Q: What surface does the binder cover?

A: The target is a bacterial HEPN domain-containing protein. The binder, a nanobody, covers a mostly helical face that mixes charged, polar and hydrophobic side chains. Structures and binding effects here are all computed, with nothing measured.

Q: These are the sequences, numbered sequentially rather than by an antibody scheme.

Target: MDDLSRQWAERAQYDLDTADAMFKAERHLYVLFCCQQAVEKALKAVIVKKTGELPPRIHNLLRLAETAGMQSSEEQIDLFTKLSAYYIQTCYPEEIMAAGAGTTPELAREALGRTERTVKWVLSILQ

Starting binder: QVQLQESGGGLVQPGGSLRLSCAASGTLSSLHTMGWYRQAPGKERELVASIILVTYKYYAESVEGRFTISRDNVKNTLYLQMNSLKPEDTAMYYCRDYLRDSWGQGTQVTVSS

Co-folded model of the target and the binder:
Amino acid sequence: MDDLSRQWAERAQYDLDTADAMFKAERHLYVLFCCQQAVEKALKAVIVKKTGELPPRIHNLLRLAETAGMQSSEEQIDLFTKLSAYYIQTCYPEEIMAAGAGTTPELAREALGRTERTVKWVLSILQ
Amino acid sequence: QVQLQESGGGLVQPGGSLRLSCAASGTLSSLHTMGWYRQAPGKERELVASIILVTYKYYAESVEGRFTISRDNVKNTLYLQMNSLKPEDTAMYYCRDYLRDSWGQGTQVTVSS
């Protein structure tokens, strides 16, 4: 189980690094997709560490945070809720066009910064 | 784009009830994550309740047990049923579509004796 938890944490960091790369490439919608994935995998690493079981197959970050036993601040609850919306987006081409039109560099920069701090906090629990 | 229009606010006595509505133009497949926020004078806007990925409902501690969020897929309308209202629930209430980061104009709720 420690190996599985570590694998989830490594994948979370990979997605965070990918989000940073997408920001530098000005692919702002994809920054949000990668932020969602990074947080999801970080929370799953904690769930695996605490339970010794495979993490649930869900993508709702707030539900995952509650399952992980996290005491989330109001700011973190807002981030988890917001990023959860960016899981479904890749399934529908027309929604990608609409979301892309509304995804500004400022939105992506803010999300990336909040996600970096949150992933660091979540993964620190594995210490 | 999505346009969101809230209604159902008003003046109510402590202990009373109100039902807020948020009418949305768009399809429910694109409105899978929505929420209600409120902003009291001099305070920052705060999350009250949300529906996340269609099925998961979240409530702030201050309203849990008193407020119920729901959605009518046929009418494309998000609801907030507010029971046992208290003076501290007085605020402008806003509807939000998270995916598009779209907000309504707000509806005022005032709870006063």

Each candidate changes the reference, the best binder so far. The first is L31I+Y98F+L99M. Leu31 has no steady contact, Tyr98 lies against target Thr81 and Lys82, and Leu99 meets target Ala85, Tyr86 and Ala99, with a backbone hydrogen bond to Tyr86. How does it fare?

A: It is superior by the score and becomes the reference. The pose shifts: Phe98 meets target Asp78 and Thr81, Met99 meets Lys82, and Ile31 stays free. Binder Arg45 gains a salt bridge to target Glu74, although other contacts go. The overall reseating may explain the gain.

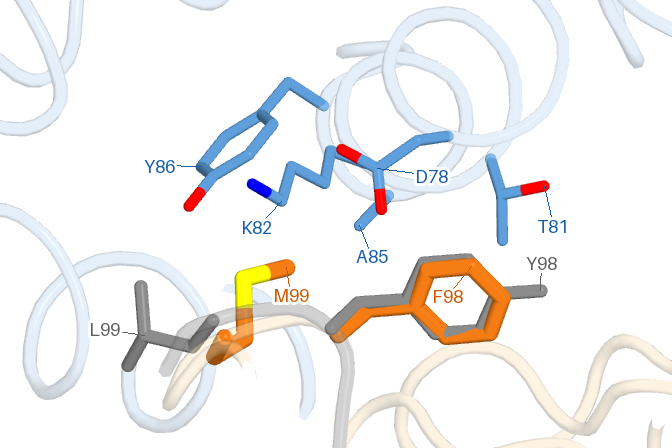
L99M and Y98F overlaid near target Thr81 and Lys82, with old side chains gray, new ones orange and target residues blue. Each close-up shows one of several predicted models, with close polar atoms joined by dashes; the description keeps to bonds found in a majority of the models.

Q: What about T55V+Y58S+R96Y? Thr55 is free, Tyr58 contacts target Leu62 and Arg63 and hydrogen-bonds to Glu66, and Arg96 pairs with target Asp78.

A: It is predicted to weaken binding greatly. No reliable pose emerges, plausibly because a packed ring and a salt bridge disappear together.

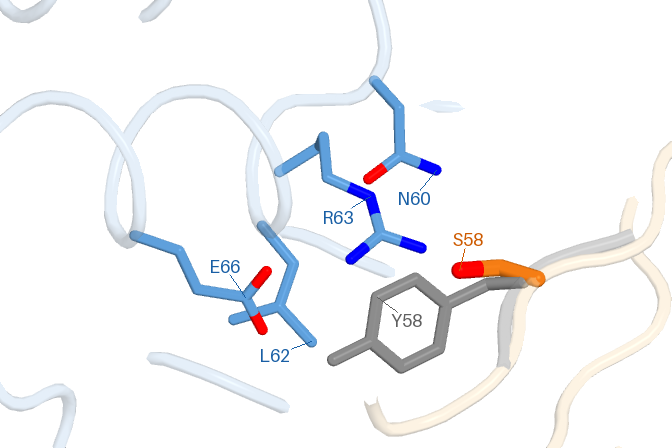
Y58S overlaid near target Leu62, Arg63 and Glu66.

Q: And S50Q+V54Y+Y59N? Ser50 grazes target Thr81, Val54 rests on Glu95, and Tyr59's backbone hydrogen-bonds to Arg63.

A: The calculation strongly disfavors it. Its placement is uncertain; the larger side chains at 50 and 54 might crowd the interface.

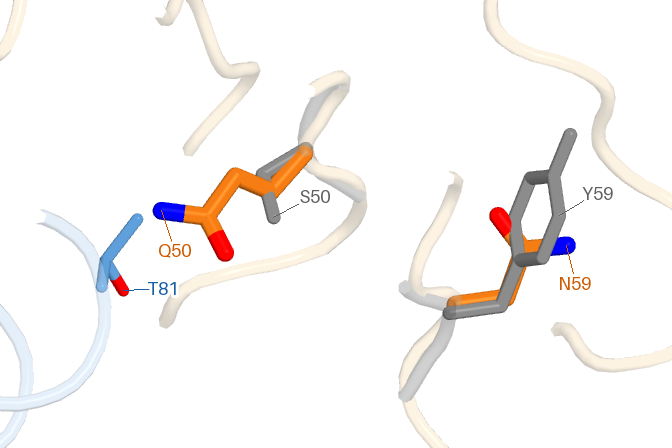
S50Q and Y59N overlaid, with target Thr81.

Q: Next is L53Y+T55M+Y58I. Leu53 touches target Ala85 and Glu95, while Thr55 and Tyr58 sit as before.

A: This comes out far behind in the prediction. Without a dependable pose, the loss of Tyr58's ring and hydroxyl is only one suspect.

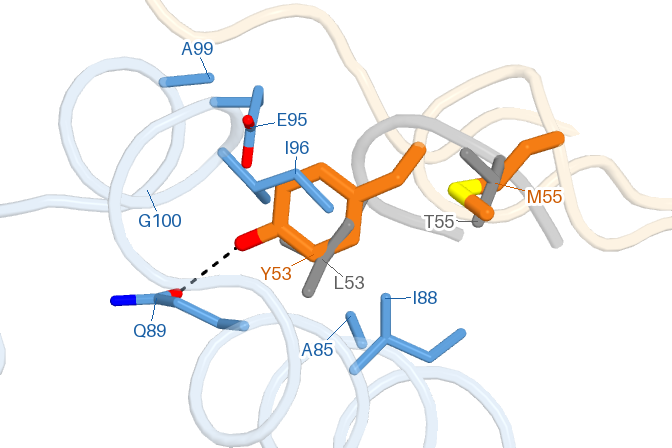
L53Y and T55M with target Ala85 and Glu95.

Q: How about I31Y+T33A+Y56S? Ile31 is free, Thr33 skims target Thr81 and Ala85, and Tyr56 leans on target Asn60.

A: It is expected to be a much stronger binder and is the new reference. Ser56 hydrogen-bonds to target Asn60, Ala33 still skims the helix, and Tyr31 has no steady partner. In a shifted pose, binder Tyr37 and Arg96 engage target Glu74 in place of Arg45. Smaller side chains may allow better seating, though no change is isolated.

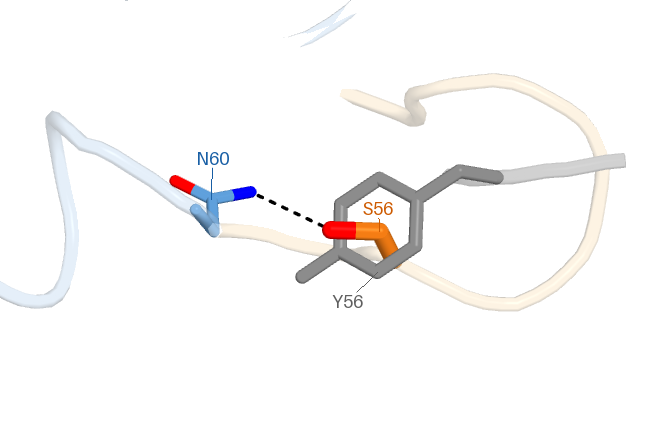
Y56S beside target Asn60.

Q: Then Y59R+R96N+F98A? Tyr59 grazes target Glu66, Arg96 pairs with Glu74 and Asp78, and Phe98 covers Thr81.

A: It is far inferior by the score. The binder sits differently, with Asn96 unpartnered, Ala98 on target Tyr86 and Arg59 brushing Gln89. Losing both the charge and the ring probably unseats it.

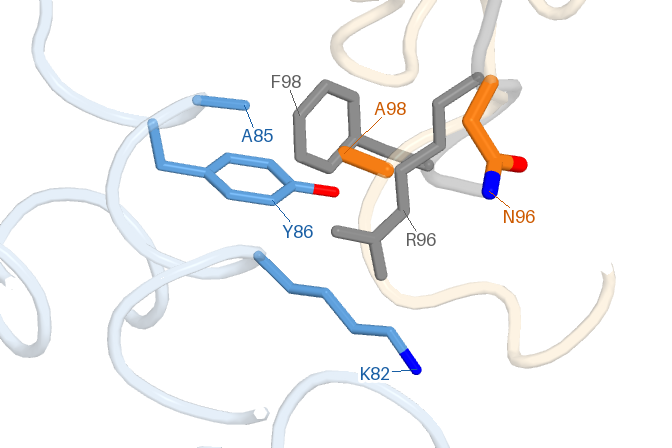
F98A and R96N overlaid, with target Lys82, Ala85 and Tyr86.

Q: What of Y58D+Y59K+R96Y? Tyr58 now rests on target Leu62 and Arg63; the other two sit as just described.

A: A much weaker binder is expected. The pose moves, Asp58 and Lys59 find no partners, and Tyr96 only brushes target Asp78. Neutral tyrosine cannot replace a salt bridge, which likely contributes.

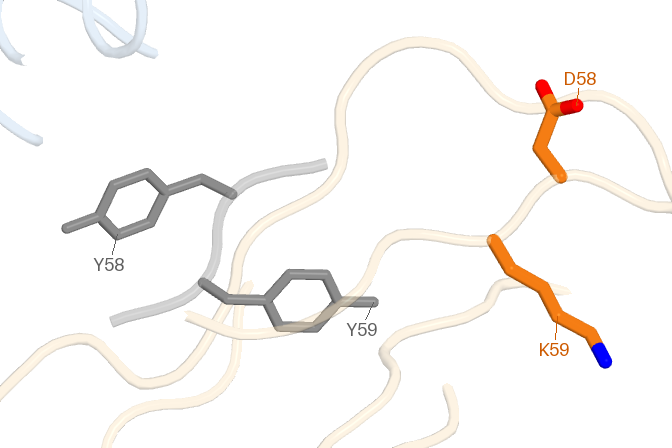
Y58D and Y59K in an overlay of the two binders.

Q: Consider A33S+Y58Q+F98I. Ala33 skims target Thr81 and Ala85, Tyr58 covers Leu62 and Arg63, and Phe98 covers Thr81.

A: It falls far behind in the prediction. No pose is trustworthy, perhaps because two broad aromatic contacts go at once.

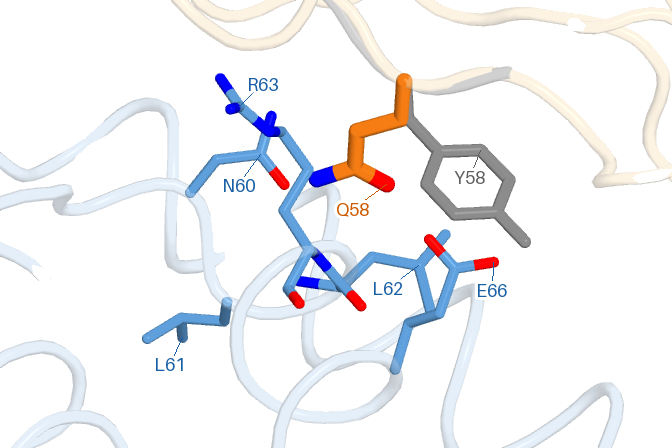
Y58Q overlaid near target Leu62 and Arg63.

Q: And A33K+S56R+F98S? Ala33 and Phe98 lie by target Thr81, and Ser56 bonds to Asn60.

A: Binding is predicted to weaken sharply. The placement is unresolved. Long cationic side chains may not fit where small ones sat, and serine offers little packing.

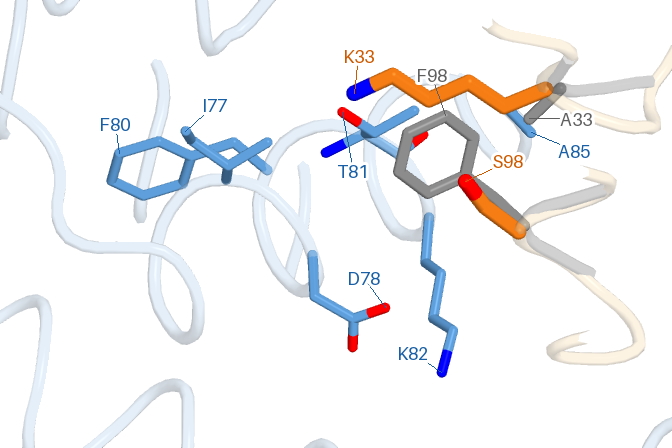
F98S and A33K overlaid near target Thr81 and Ala85.

Q: What about K57D+M99W+D101Y? Lys57 grazes target Asn60 and Arg63, Met99 spans Lys82, Ala85 and Tyr86, and Asp101 pairs with Lys82 near Asp78.

A: It is heavily disfavored by the calculation. No convincing complex forms. Tyrosine gives up the salt bridge, and rigid tryptophan may fit worse than flexible methionine.

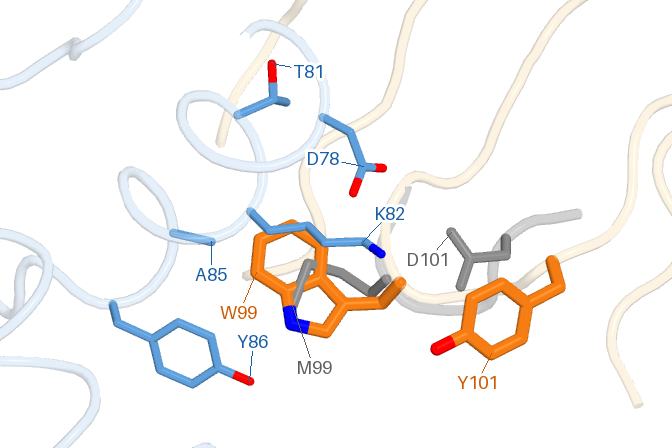
M99W and D101Y overlaid near target Lys82 and Tyr86.

Q: Next, S56Y+K57N+Y58V. These binder residues face target Asn60, Leu62 and Arg63, with Ser56 supplying the hydrogen bond.

A: It is inferior by the score. Tyr56 packs against target Asn60 and Ile88, Asn57 grazes Arg63, and Val58 keeps only Leu62. Added packing, here and elsewhere, apparently does not offset the lost bond and ring.

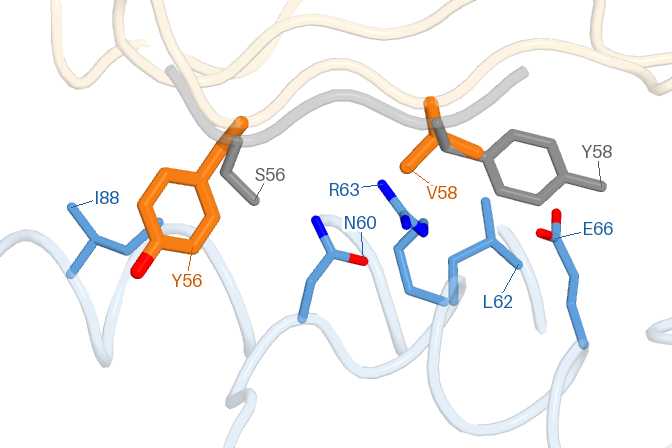
Y58V and S56Y near target Asn60, Leu62 and Ile88.

Q: How does S30N+H32W+L53N do? None of those three has a steady target contact.

A: It comes out ahead in the prediction and becomes the reference. Asn30 brushes target Ala98, while Trp32 and Asn53 brush Ala85. Such light contacts do not explain the gain.

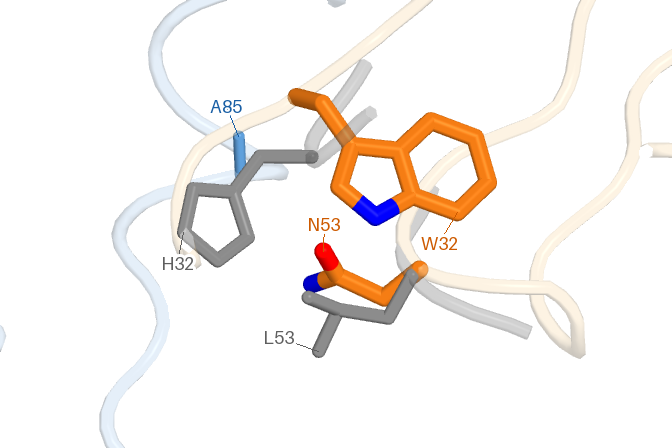
H32W and L53N near target Ala85.

Q: And I52H+N53Y+Y58E? Ile52 sits on target Thr81, Ser84 and Ala85, Asn53 brushes Ala85, and Tyr58 covers Leu62 and Arg63.

A: The calculation disfavors it by a wide margin. The pose is indeterminate; more polar residues at 52 and 58 probably pack poorly.

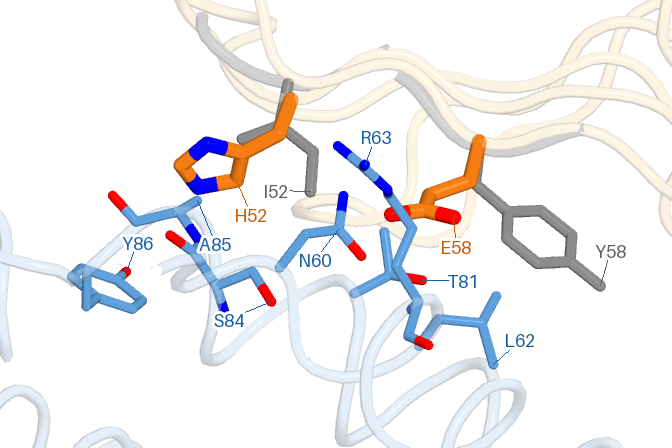
I52H and Y58E overlaid near target Leu62, Thr81 and Ser84.

Q: Then N30W+F98K+M99Q? Asn30 brushes target Ala98, while Phe98 and Met99 cover the helix from Thr81 to Tyr86.

A: It is expected to bind far more weakly. No reliable pose appears. Two hydrophobic contacts turn polar, and the new lysine might be repelled by target Lys82.

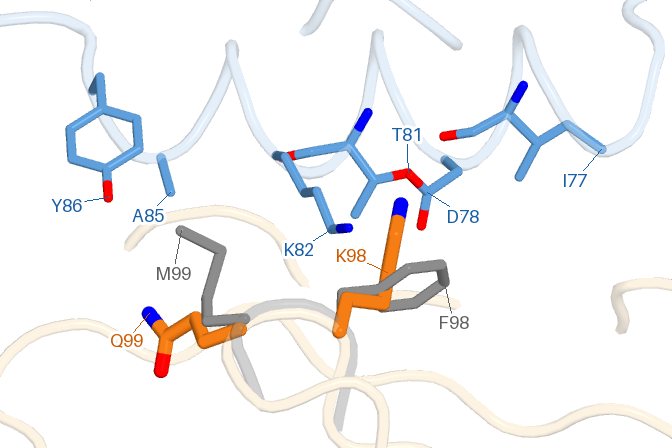
M99Q and F98K overlaid near target Thr81 and Lys82.

Q: What about Y31P+I52F+Y58W? Tyr31 now rests on target Ala99, with Ile52 and Tyr58 as before.

A: It is predicted to weaken binding. Pro31 meets target Ala85 and Tyr86, Phe52 trades Thr81 for Asn60 and Ile88, and Trp58 keeps Leu62 and hydrogen-bonds to Glu66. However, binder Ser56 loses its bond to target Asn60, and Met99 leaves Ala85, so the bulkier rings may displace useful contacts.

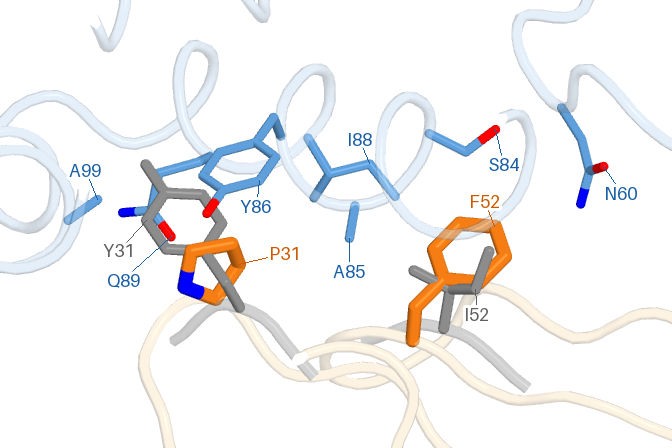
I52F and Y31P near target Ser84, Ala85 and Tyr86.

Q: And Y31M+K57V+M99L? Tyr31 touches target Ala99, Lys57 grazes Asn60 and Arg63, and Met99 spans Lys82, Ala85 and Tyr86.

A: By the score it is far inferior. Met31 has no partner, Val57 still grazes, and Leu99 keeps target Ala85 and Tyr86 but misses Lys82. The two lost contacts may both contribute.

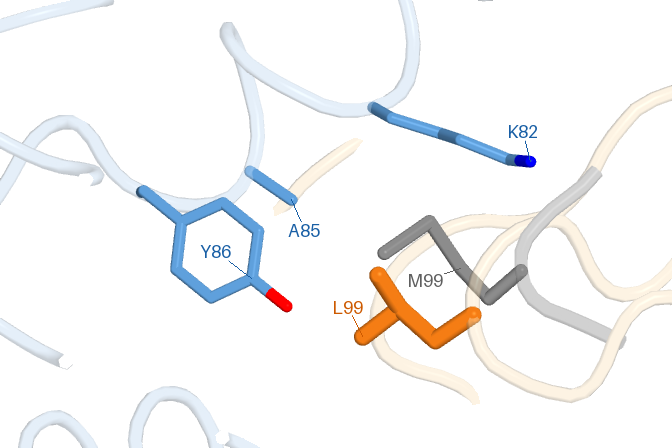
M99L near target Lys82, Ala85 and Tyr86.

Q: Consider W32L+A33S+K57D. These lightly touch target Ala85, Thr81, and the Asn60 and Arg63 pair, respectively.

A: It comes out well behind, a large predicted loss. Leu32 loses contact, Asp57 still grazes, and Ser33 gains packing and a hydrogen bond to target Thr81's backbone. The contacts leave this drop unexplained.

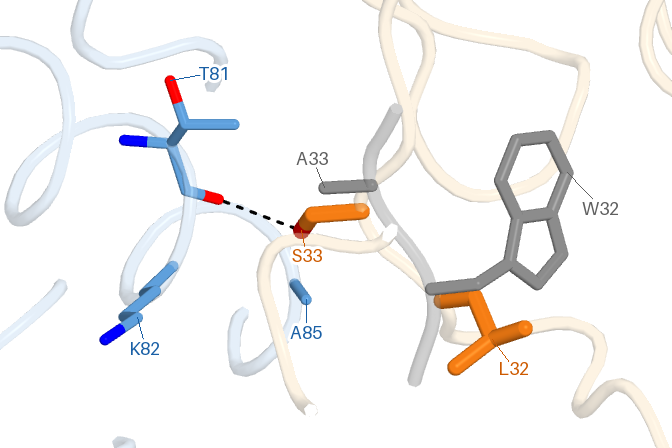
A33S and W32L near target Thr81 and Ala85.

Q: How about Y31S+S56P+Y59F? Tyr31 meets target Ala99, Ser56 bonds to Asn60, and Tyr59 grazes Glu66.

A: It is strongly disfavored by the calculation. None of the new residues holds a contact, and binder Met99 leaves target Lys82 and Ala85, despite new hydrogen bonds from binder Lys57 and Tyr58. Proline lacks serine's hydroxyl and may distort the loop.

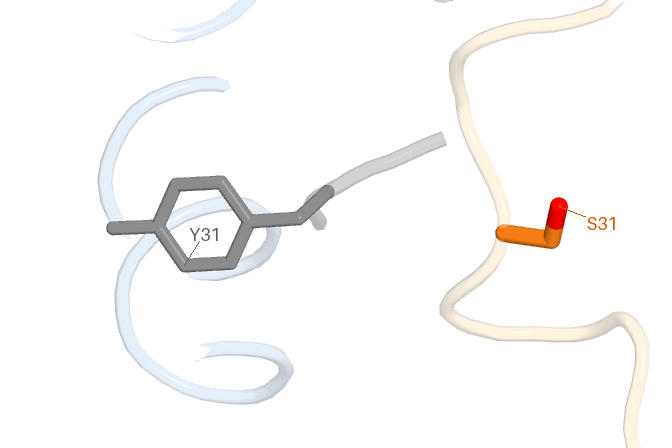
Y31S in an overlay of the two binders.

Q: And N53M+Y58E+F98N? Asn53 brushes target Ala85, Tyr58 covers Leu62 and Arg63, and Phe98 covers Thr81.

A: A far weaker binder is expected. No credible pose emerges, again plausibly because both rings are gone.

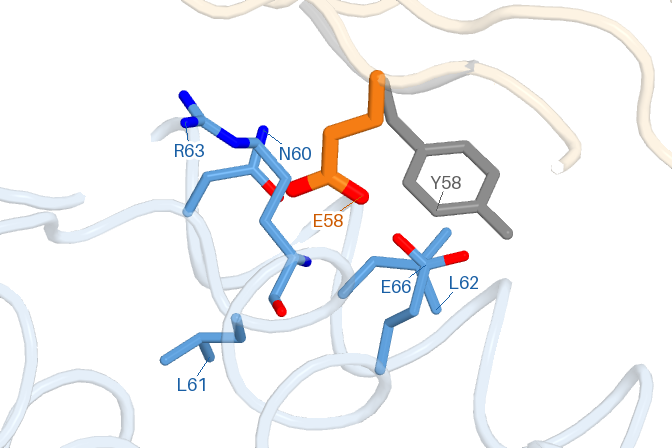
Y58E overlaid near target Leu62, Arg63 and Glu66.

Q: Which design is best overall?

A: The one combining L31I+Y98F+L99M, I31Y+T33A+Y56S and S30N+H32W+L53N. It is far superior to the start by the score, with a confidently predicted interface.

Final binder: QVQLQESGGGLVQPGGSLRLSCAASGTLSNYWAMGWYRQAPGKERELVASIINVTSKYYAESVEGRFTISRDNVKNTLYLQMNSLKPEDTAMYYCRDFMRDSWGQGTQVTVSS

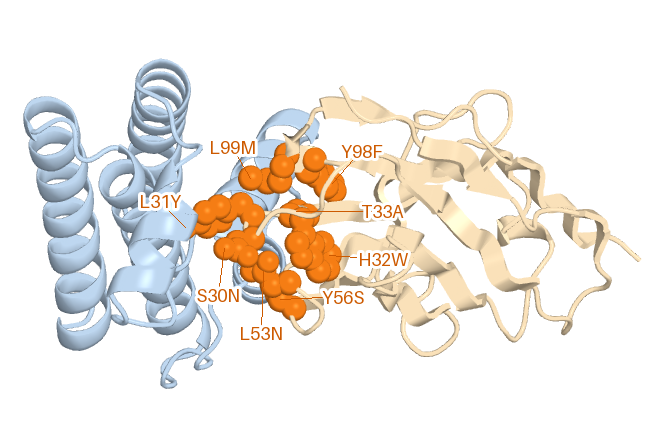
The whole final complex, target pale blue and binder pale orange, with side chains that differ from the start as orange spheres.

Q: What does this target want from a binder?

A: The predictions favor hydrophobic packing flanked by polar pairs. Along the target helix from Thr81 to Tyr86, the binder offers branched Ile52, aromatic Phe98 and flexible Met99. Binder Tyr58 covers target Leu62 and Arg63, and Tyr31 reaches Ala99. Binder Arg96 and Asp101 pair with target Asp78 and Lys82, respectively, while Tyr37 and small Ser56 hydrogen-bond to target Glu74 and Asn60.

The predictions disfavor removing those charges, putting small or polar residues at binder positions 58 and 98, and adding bulk at 33, 52 or 56. Since changes always come in groups, these preferences remain inferences.